# Fitting a minibinder to a Greek key domain

How can a small helical protein grip a surface made mostly of loops, where acidic and basic side chains lie among nonpolar ones and exposed backbone? Any polar group it buries gives up water and needs a new partner.

The target is a beta/gamma crystallin 'Greek key' domain-containing protein from Psilocybe, possibly just one domain of it. All structures and binding effects here are computed, not measured.

Target sequence: MYFTTQFAGLLMALAASTISAQAAAVTARDSLAHLTVVFYDEVNFSGSVYAPTTIAPTVCQDLPAEWAGRPESVQISAGYSCTFFARSHCEGLGVTLTGSSSNLPANTNPPLYNNIDSFSCNRL

Starting binder, 63 residues: PPFDVKFTDEQLIEYYFAQRDGMARFARRAARSPDPGEVARQRERRLRYFRELKRRYEALLAR

In silico complex, binder last:
């Protein structure tokens, strides 16, 4: 008696399509977000956090006194590069990052530790 | 060494004094911190890097 084997094949095609579309949409939105910069006072995005709220591309931003020279890791939103300066007002030596750094002392040349007093960013 | 960057003489001078000023700011912040374990880890990292900068700055002065 052989009538039970013919209906198993049609139900598996619908589940795979929806997962792929959601992942692509999330990736596209995240890669073109506005400028955000988040400073951490430990490596690997750890410790205390400072996220400036009034930043814009091409505009120099001074770190507040509590955060001048304090950052050891930084997150930078996709699509931007930022130049970090050893003095306020974007003066002195500047070091440019094209994205986040989990270890500013190790991943920059010259090292960016104890030295960030100001920064400015540009859209890539 | 804790970092392997080649400074020009002008860059080394600027970086040494910027780091010295940063150490003073850190010392003031550290005195107010509620987390002595975090302060101790940060102090050790900062001192390691600053000693190398100072060594290079003093070598520059001796030339």
């Amino acid at each position: 008696m052989y009538f039970t084997t013919q209906f198993a094949g049609l139900l598996m095609a619908l589940a795979a399509s929806t997962i792929s579309a959601q992942a692509a949409a999330v990736t596209a939105r995240d890669s073109l977000a506005h400028l955000t910069v988040v400073f951490y006072d430990e490596v690997n995005f750890s410790g205390s956090v400072y996220a400036p709220t009034t930043i814009a591309p091409t505009v120099c931003q001074d770190l507040p006194a509590e955060w001048a020279g304090r950052p050891e890791s930084v997150q930078i939103s996709a699509g931007y590069s930022c130049t970090f300066f050893a003095r306020s007002h974007c003066e002195g030596l500047g070091v440019t990052l094209t994205g986040s750094s989990s270890n500013l002392p190790a991943n920059t040349n010259p090292p960016l530790y104890n030295n960030i007093d100001s920064f400015s960013c540009n859209r890539l | 060494p804790p970092f392997d960057v080649k400074f020009t003489d002008e860059q080394l001078i600027e970086y040494y004094f910027a780091q010295r000023d940063g150490m003073a700011r850190f010392a003031r912040r550290a005195a107010r911190s509620p987390d002595p374990g975090e302060v101790a880890r940060q102090r050790e990292r900062r001192l390691r890097y600053f000693r190398e900068l100072k060594r290079r700055y003093e070598a520059l002065l001796a030339r």

Each candidate mutates the template, the best binder so far. The starting template has no reliably predicted position on the target, so its residues have no known contacts.

## 1. F7->W and A18->M

What happens when binder F7, in the N-terminal loop, and A18, in helix 1, both grow larger?

Result: Predicted affinity is about the same, and the template stays. The binder still finds no definite position.

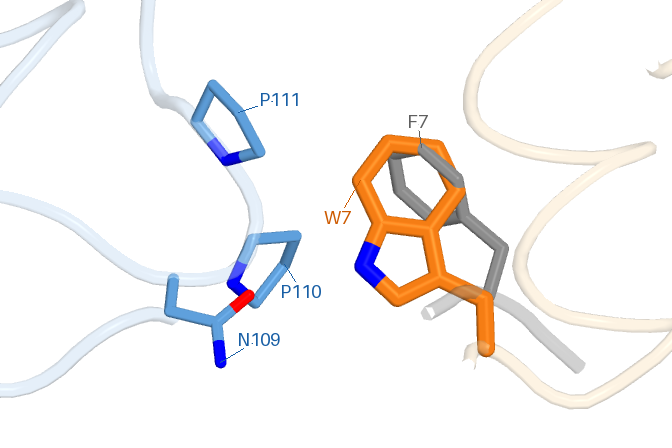
F7->W near target N109, P110 and P111, with the old side chain gray, the new one orange and target residues blue. Dashes in these pictures mark polar contacts in a single prediction; the text goes by what most predictions agree on, which may be fewer bonds.

## 2. R45->L and L53->K

Suppose helix 2 loses a positive charge at 45 and gains one at 53?

Result: The pair is predicted to weaken binding and is dropped. With placement uncertain, no contact explains why.

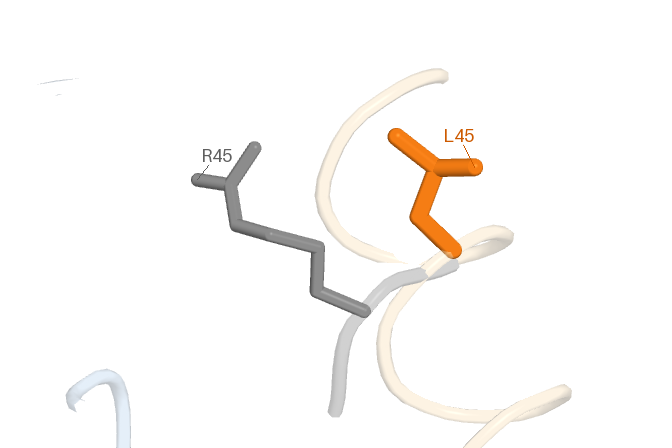
R45->L, with the old binder overlaid on the new pose and no target residue near enough to draw.

## 3. R29->H and Y49->E

What follows from histidine in helix 1 and an acid replacing a ring in helix 2?

Result: Predicted affinity hardly moves, so the template stays. Binder H29 packs against and hydrogen-bonds to target R70, and E49 does likewise with target Y113. Plausible contacts need not bring a gain.

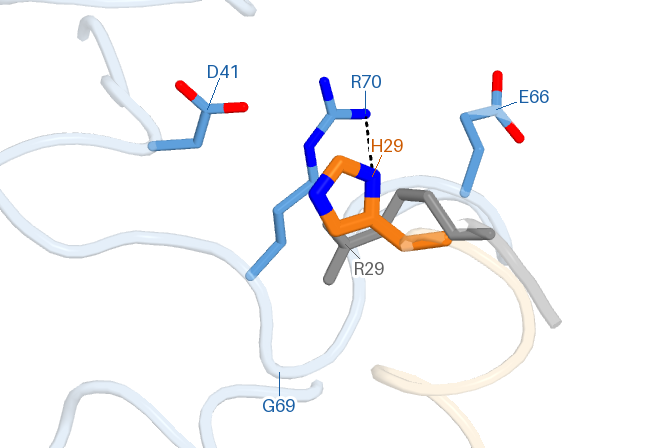
R29->H with target D41, E66, G69 and R70.

## 4. E14->Y and Y49->H

How does the binder fare with tyrosine replacing a helix 1 acid and a smaller ring at 49?

Result: Predicted binding is essentially unchanged, and neither mutation is kept. Placement remains unresolved.

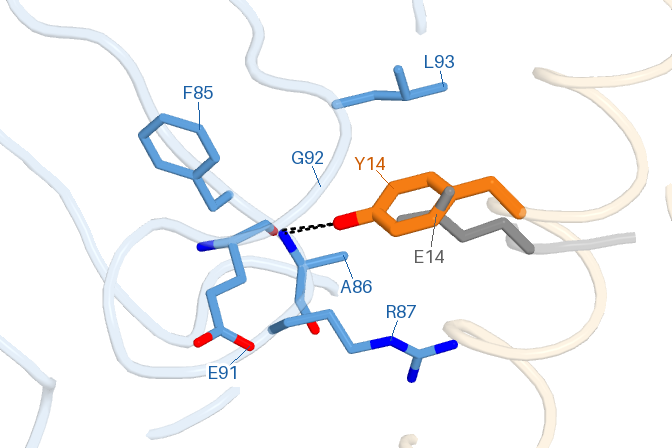
E14->Y near target A86, R87 and L93.

## 5. G22->I and R25->F

What do two bulky hydrophobic residues do on neighboring turns of helix 1?

Result: Predicted affinity is lower, and both are discarded. Crowding is conceivable, but no dependable pose supports it.

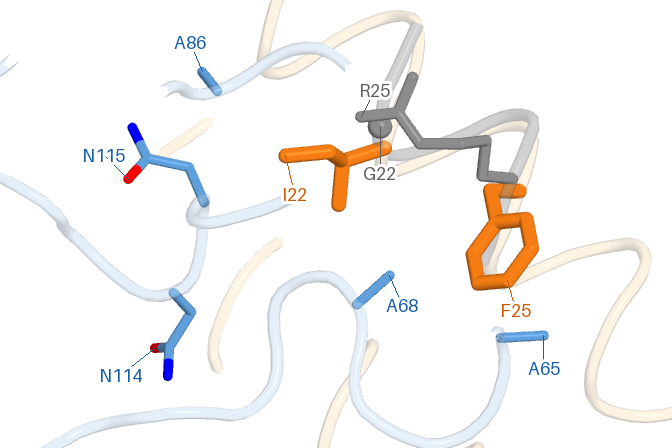
G22->I and R25->F near target A68, A86 and N114, with the old binder overlaid on the new pose.

## 6. E14->Q and R29->Y

What if helix 1 gives up both a negative and a positive charge?

Result: The template stands, as predicted affinity is similar. The binder remains unplaced.

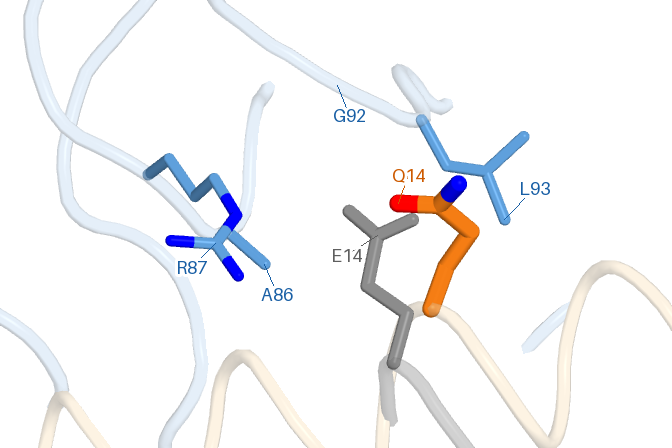
E14->Q near target A86, R87, G92 and L93.

## 7. F7->H and Q19->P

What comes of a more polar ring in the loop and a proline in helix 1?

Result: These mutations are predicted to weaken binding and are dropped. Proline lacks the backbone NH that a helix uses, a possible cause, though no reliable structure tests it.

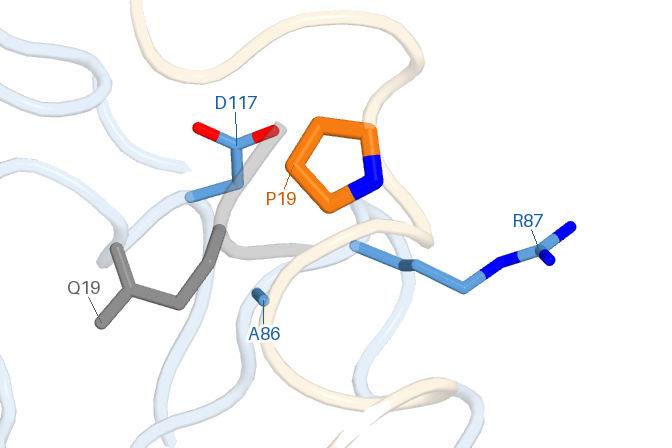
Q19->P near target A86, R87 and D117, with the old binder overlaid on the new pose.

## 8. F3->G and Q19->E

Does it matter if the loop loses a ring while helix 1 gains an acid?

Result: Predicted affinity stays level, and the template is retained. Again no clear pose emerges.

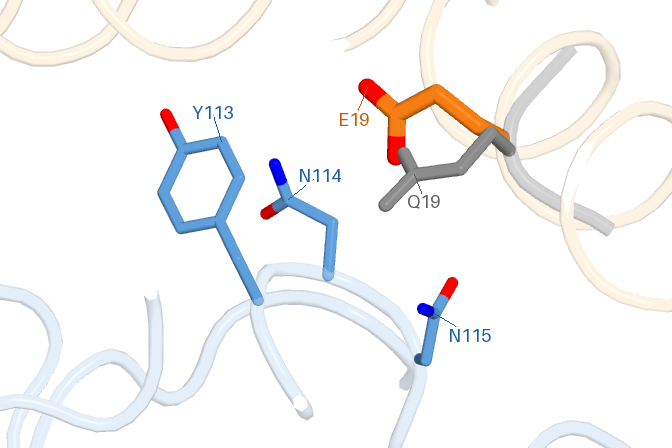
Q19->E near target Y113, N114 and N115.

## 9. F7->W and R45->K

What happens when the loop tryptophan comes with lysine in helix 2?

Result: Predicted affinity is higher, and this becomes the template. The binder now has a defined pose: W7 rests on target P111, and K45 forms a salt bridge with target E72. Aromatic rings suit proline's nonpolar face, but W7 brought no gain alongside M18, so it cannot simply take the credit.

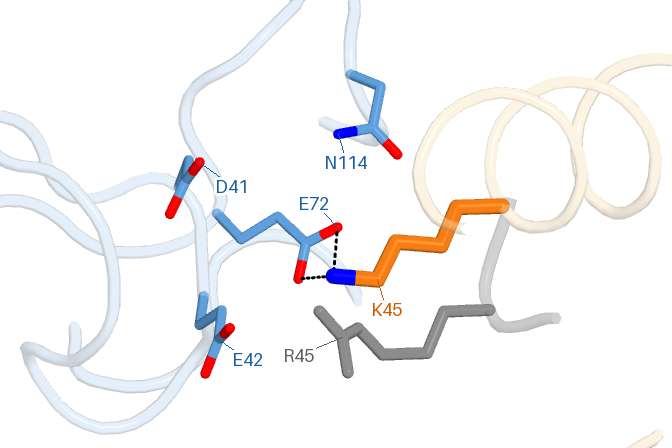
R45->K with target D41, E42, E72 and N114.

## 10. D21->R and Q42->K

Binder D21 forms a salt bridge with target R87, and Q42 lies against target R70. What if both become positive?

Result: The pair is predicted to strengthen binding greatly and is carried forward. K42 makes salt bridges with target D41 and E42 and hydrogen-bonds to the D41 backbone. R21 bonds to the backbone of target A86, despite the like charge of R87 nearby. Binder Q19 also reaches the backbone of target Y113. Matching the acidic loop plausibly helps, though neither mutation is tested alone.

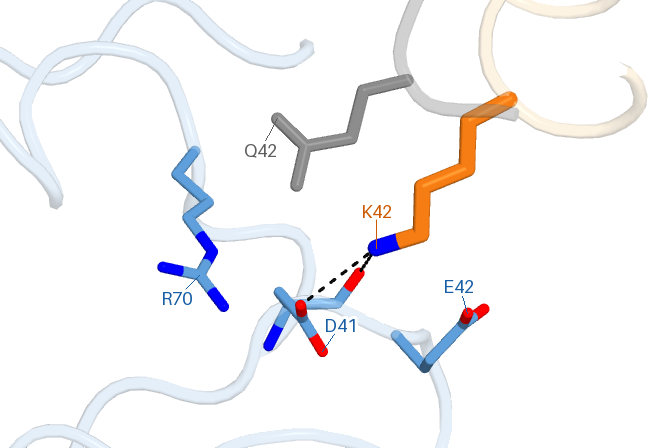
Q42->K with target D41, E42 and R70.

## 11. R25->N and R41->K

Binder R25 touches target A68 and pairs with D117, while binder R41 pairs with target E42. How do shorter side chains fare?

Result: Predicted affinity is lower, so both arginines stay. N25 only grazes target A68, and K41 holds no lasting contact. The lost salt bridges suggest that arginine's reach matters, even where lysine preserves charge.

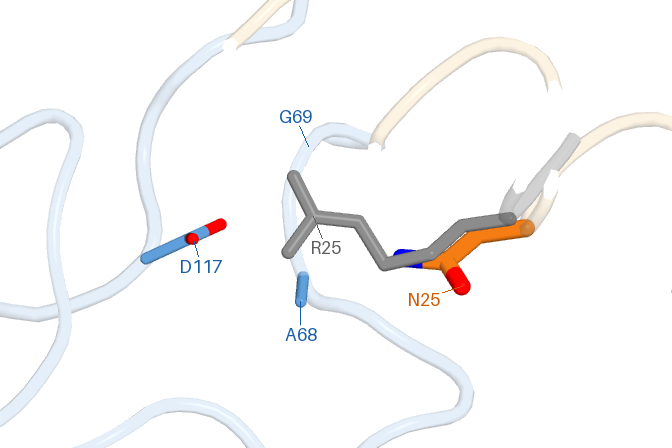
R25->N with target A68, G69 and D117.

## 12. P2->G and K42->L

Binder P2 rests on target P111, and K42 engages target D41 and E42. What do glycine and leucine do here?

Result: Predicted affinity is much lower, and the candidate is rejected. The defined pose disappears. Leucine cannot pair with acids, and glycine may loosen the loop; either could contribute.

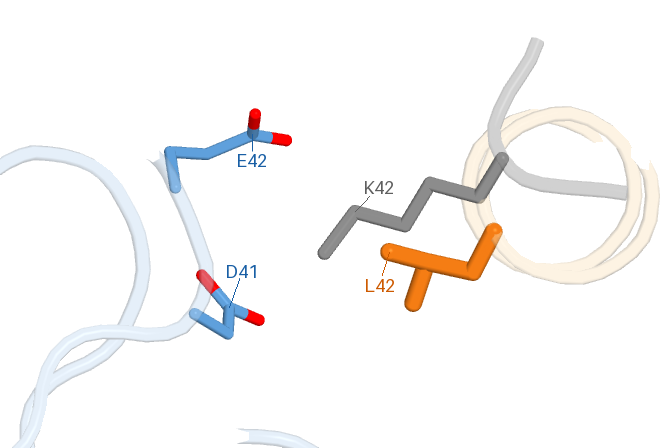
K42->L with target D41 and E42.

## 13. E10->I and K45->Y

Binder E10 lies against target L93, while K45 pairs with target E72 and contacts Y113. What if both lose their charge?

Result: This is predicted to weaken binding sharply, and the template stays. I10 makes no steady contact, and Y45 scarcely reaches target Y113. Binder R46 takes over E72 but releases the target's G69 backbone. Hydrophobic side chains apparently offer little unless they reach their neighbors.

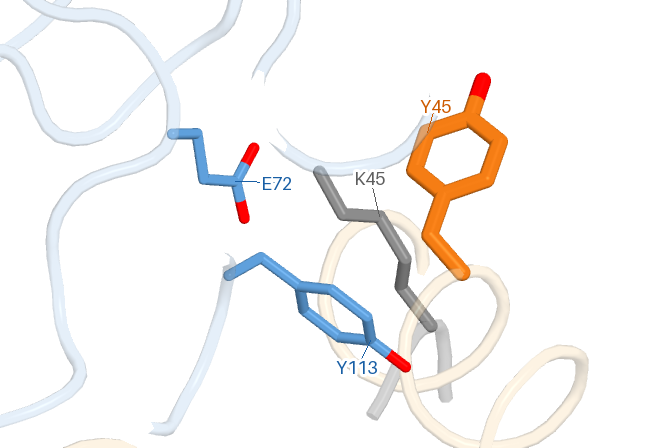
K45->Y with target E72 and Y113.

## 14. Y15->L and R25->W

Binder Y15 packs against target A86, P110 and N115, and R25 spans target A68 and D117. What if 15 loses a ring and 25 gains one?

Result: Predicted affinity falls steeply, and both are discarded. No reliable pose survives. Every replacement tried at 25 removes its charge and fares worse, though always alongside another mutation.

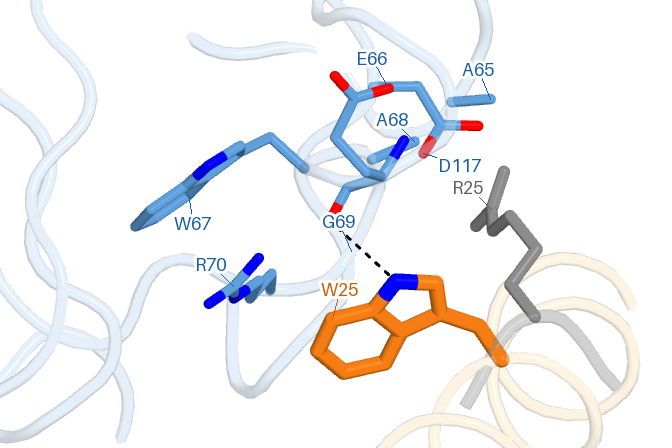
R25->W with target A68, G69, R70 and D117.

## 15. E14->F and R21->A

Binder E14 pairs with target R87 and touches L93, while R21 bonds to the target's A86 backbone. What do nonpolar replacements bring?

Result: Predicted affinity is far lower, so the template holds. F14 packs against target A86, R87, G92 and L93, but A21 loses touch. The added packing seems not to repay the lost salt bridge and hydrogen bond.

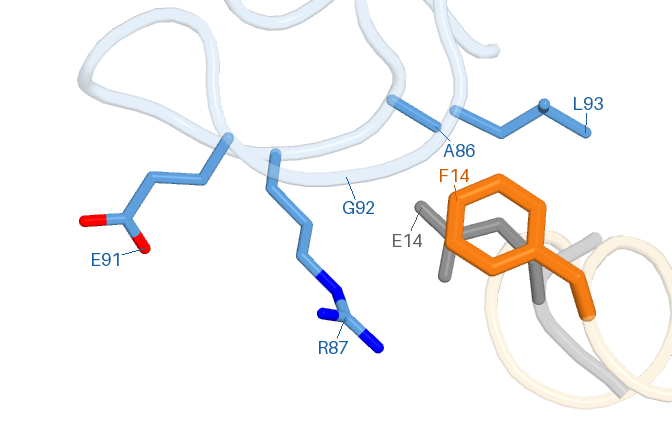
E14->F with target A86, R87, G92 and L93.

## 16. I13->V and R46->L

Binder I13 has no steady target contact, while R46 bonds to the target's G69 backbone and touches N114. What follows when both shrink?

Result: The mutations are predicted to strengthen binding, giving a new template. L46 packs against target Y113 and N114, and its backbone hydrogen-bonds to Y113. Binder E14 gains a bond to the target's L93 backbone, and Q19 one to target N114, although K42 loses its salt bridge with target D41. Leucine against the tyrosine ring is the likelier cause, since V13 stays out of contact, but it is not isolated.

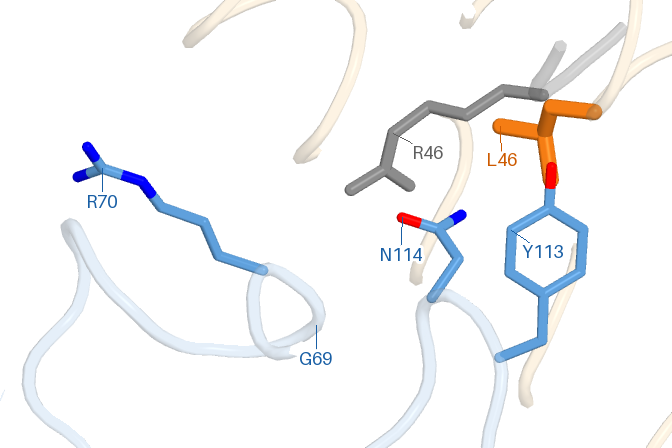
R46->L with target G69, R70, Y113 and N114.

## 17. E14->P and Y49->K

Binder E14 holds target R87 and L93, and Y49 lies on target P111 and Y113. What do proline and lysine make of these sites?

Result: Predicted affinity is much lower, and the template remains. The pose shifts, leaving P14 just brushing target P111 and K49 just brushing Y113, while binder W7 leaves target P110. Replacements at 14 and 49 were tolerated in the starting binder, perhaps because it had no settled interface to lose.

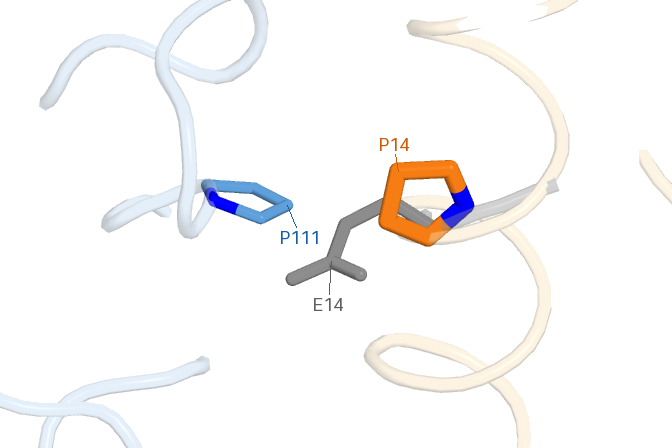
E14->P near target P111, with the old binder overlaid on the new pose.

## What the target wants

Candidate 16 is the best overall, carrying F7->W, I13->V, D21->R, Q42->K, R45->K and R46->L. Its interface is confidently modelled, and its predicted affinity is far above the starting binder's.

Final binder: PPFDVKWTDEQLVEYYFAQRRGMARFARRAARSPDPGEVARKREKLLRYFRELKRRYEALLAR

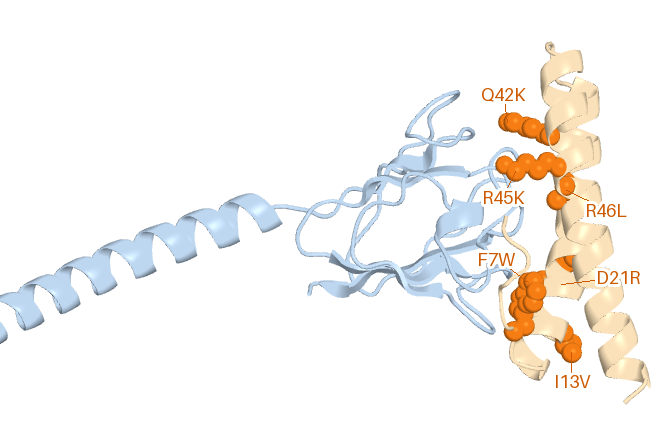
The whole final complex, with the target pale blue, the binder pale orange and side chains that differ from the start as orange spheres.

The predictions favor rings and nonpolar side chains over the target's P110, P111 and Y113, supplied by binder W7, Y15, L46 and Y49, with K45 also lying against Y113. Around that patch they favor complementary charges: binder R41 and K42 for target E42, binder R25 for target D117, and binder E14 for target R87. Long polar side chains suit the exposed loop backbone, with binder Q19 reaching target Y113, and binder R21 reaching target A86.

Because mutations come in pairs, each preference is an inference. The predictions argue against proline within helix 1, shortening the arginines at 25 and 41, stripping the ring from 15 or 49 in the settled interface, and trading salt bridges for hydrophobic bulk.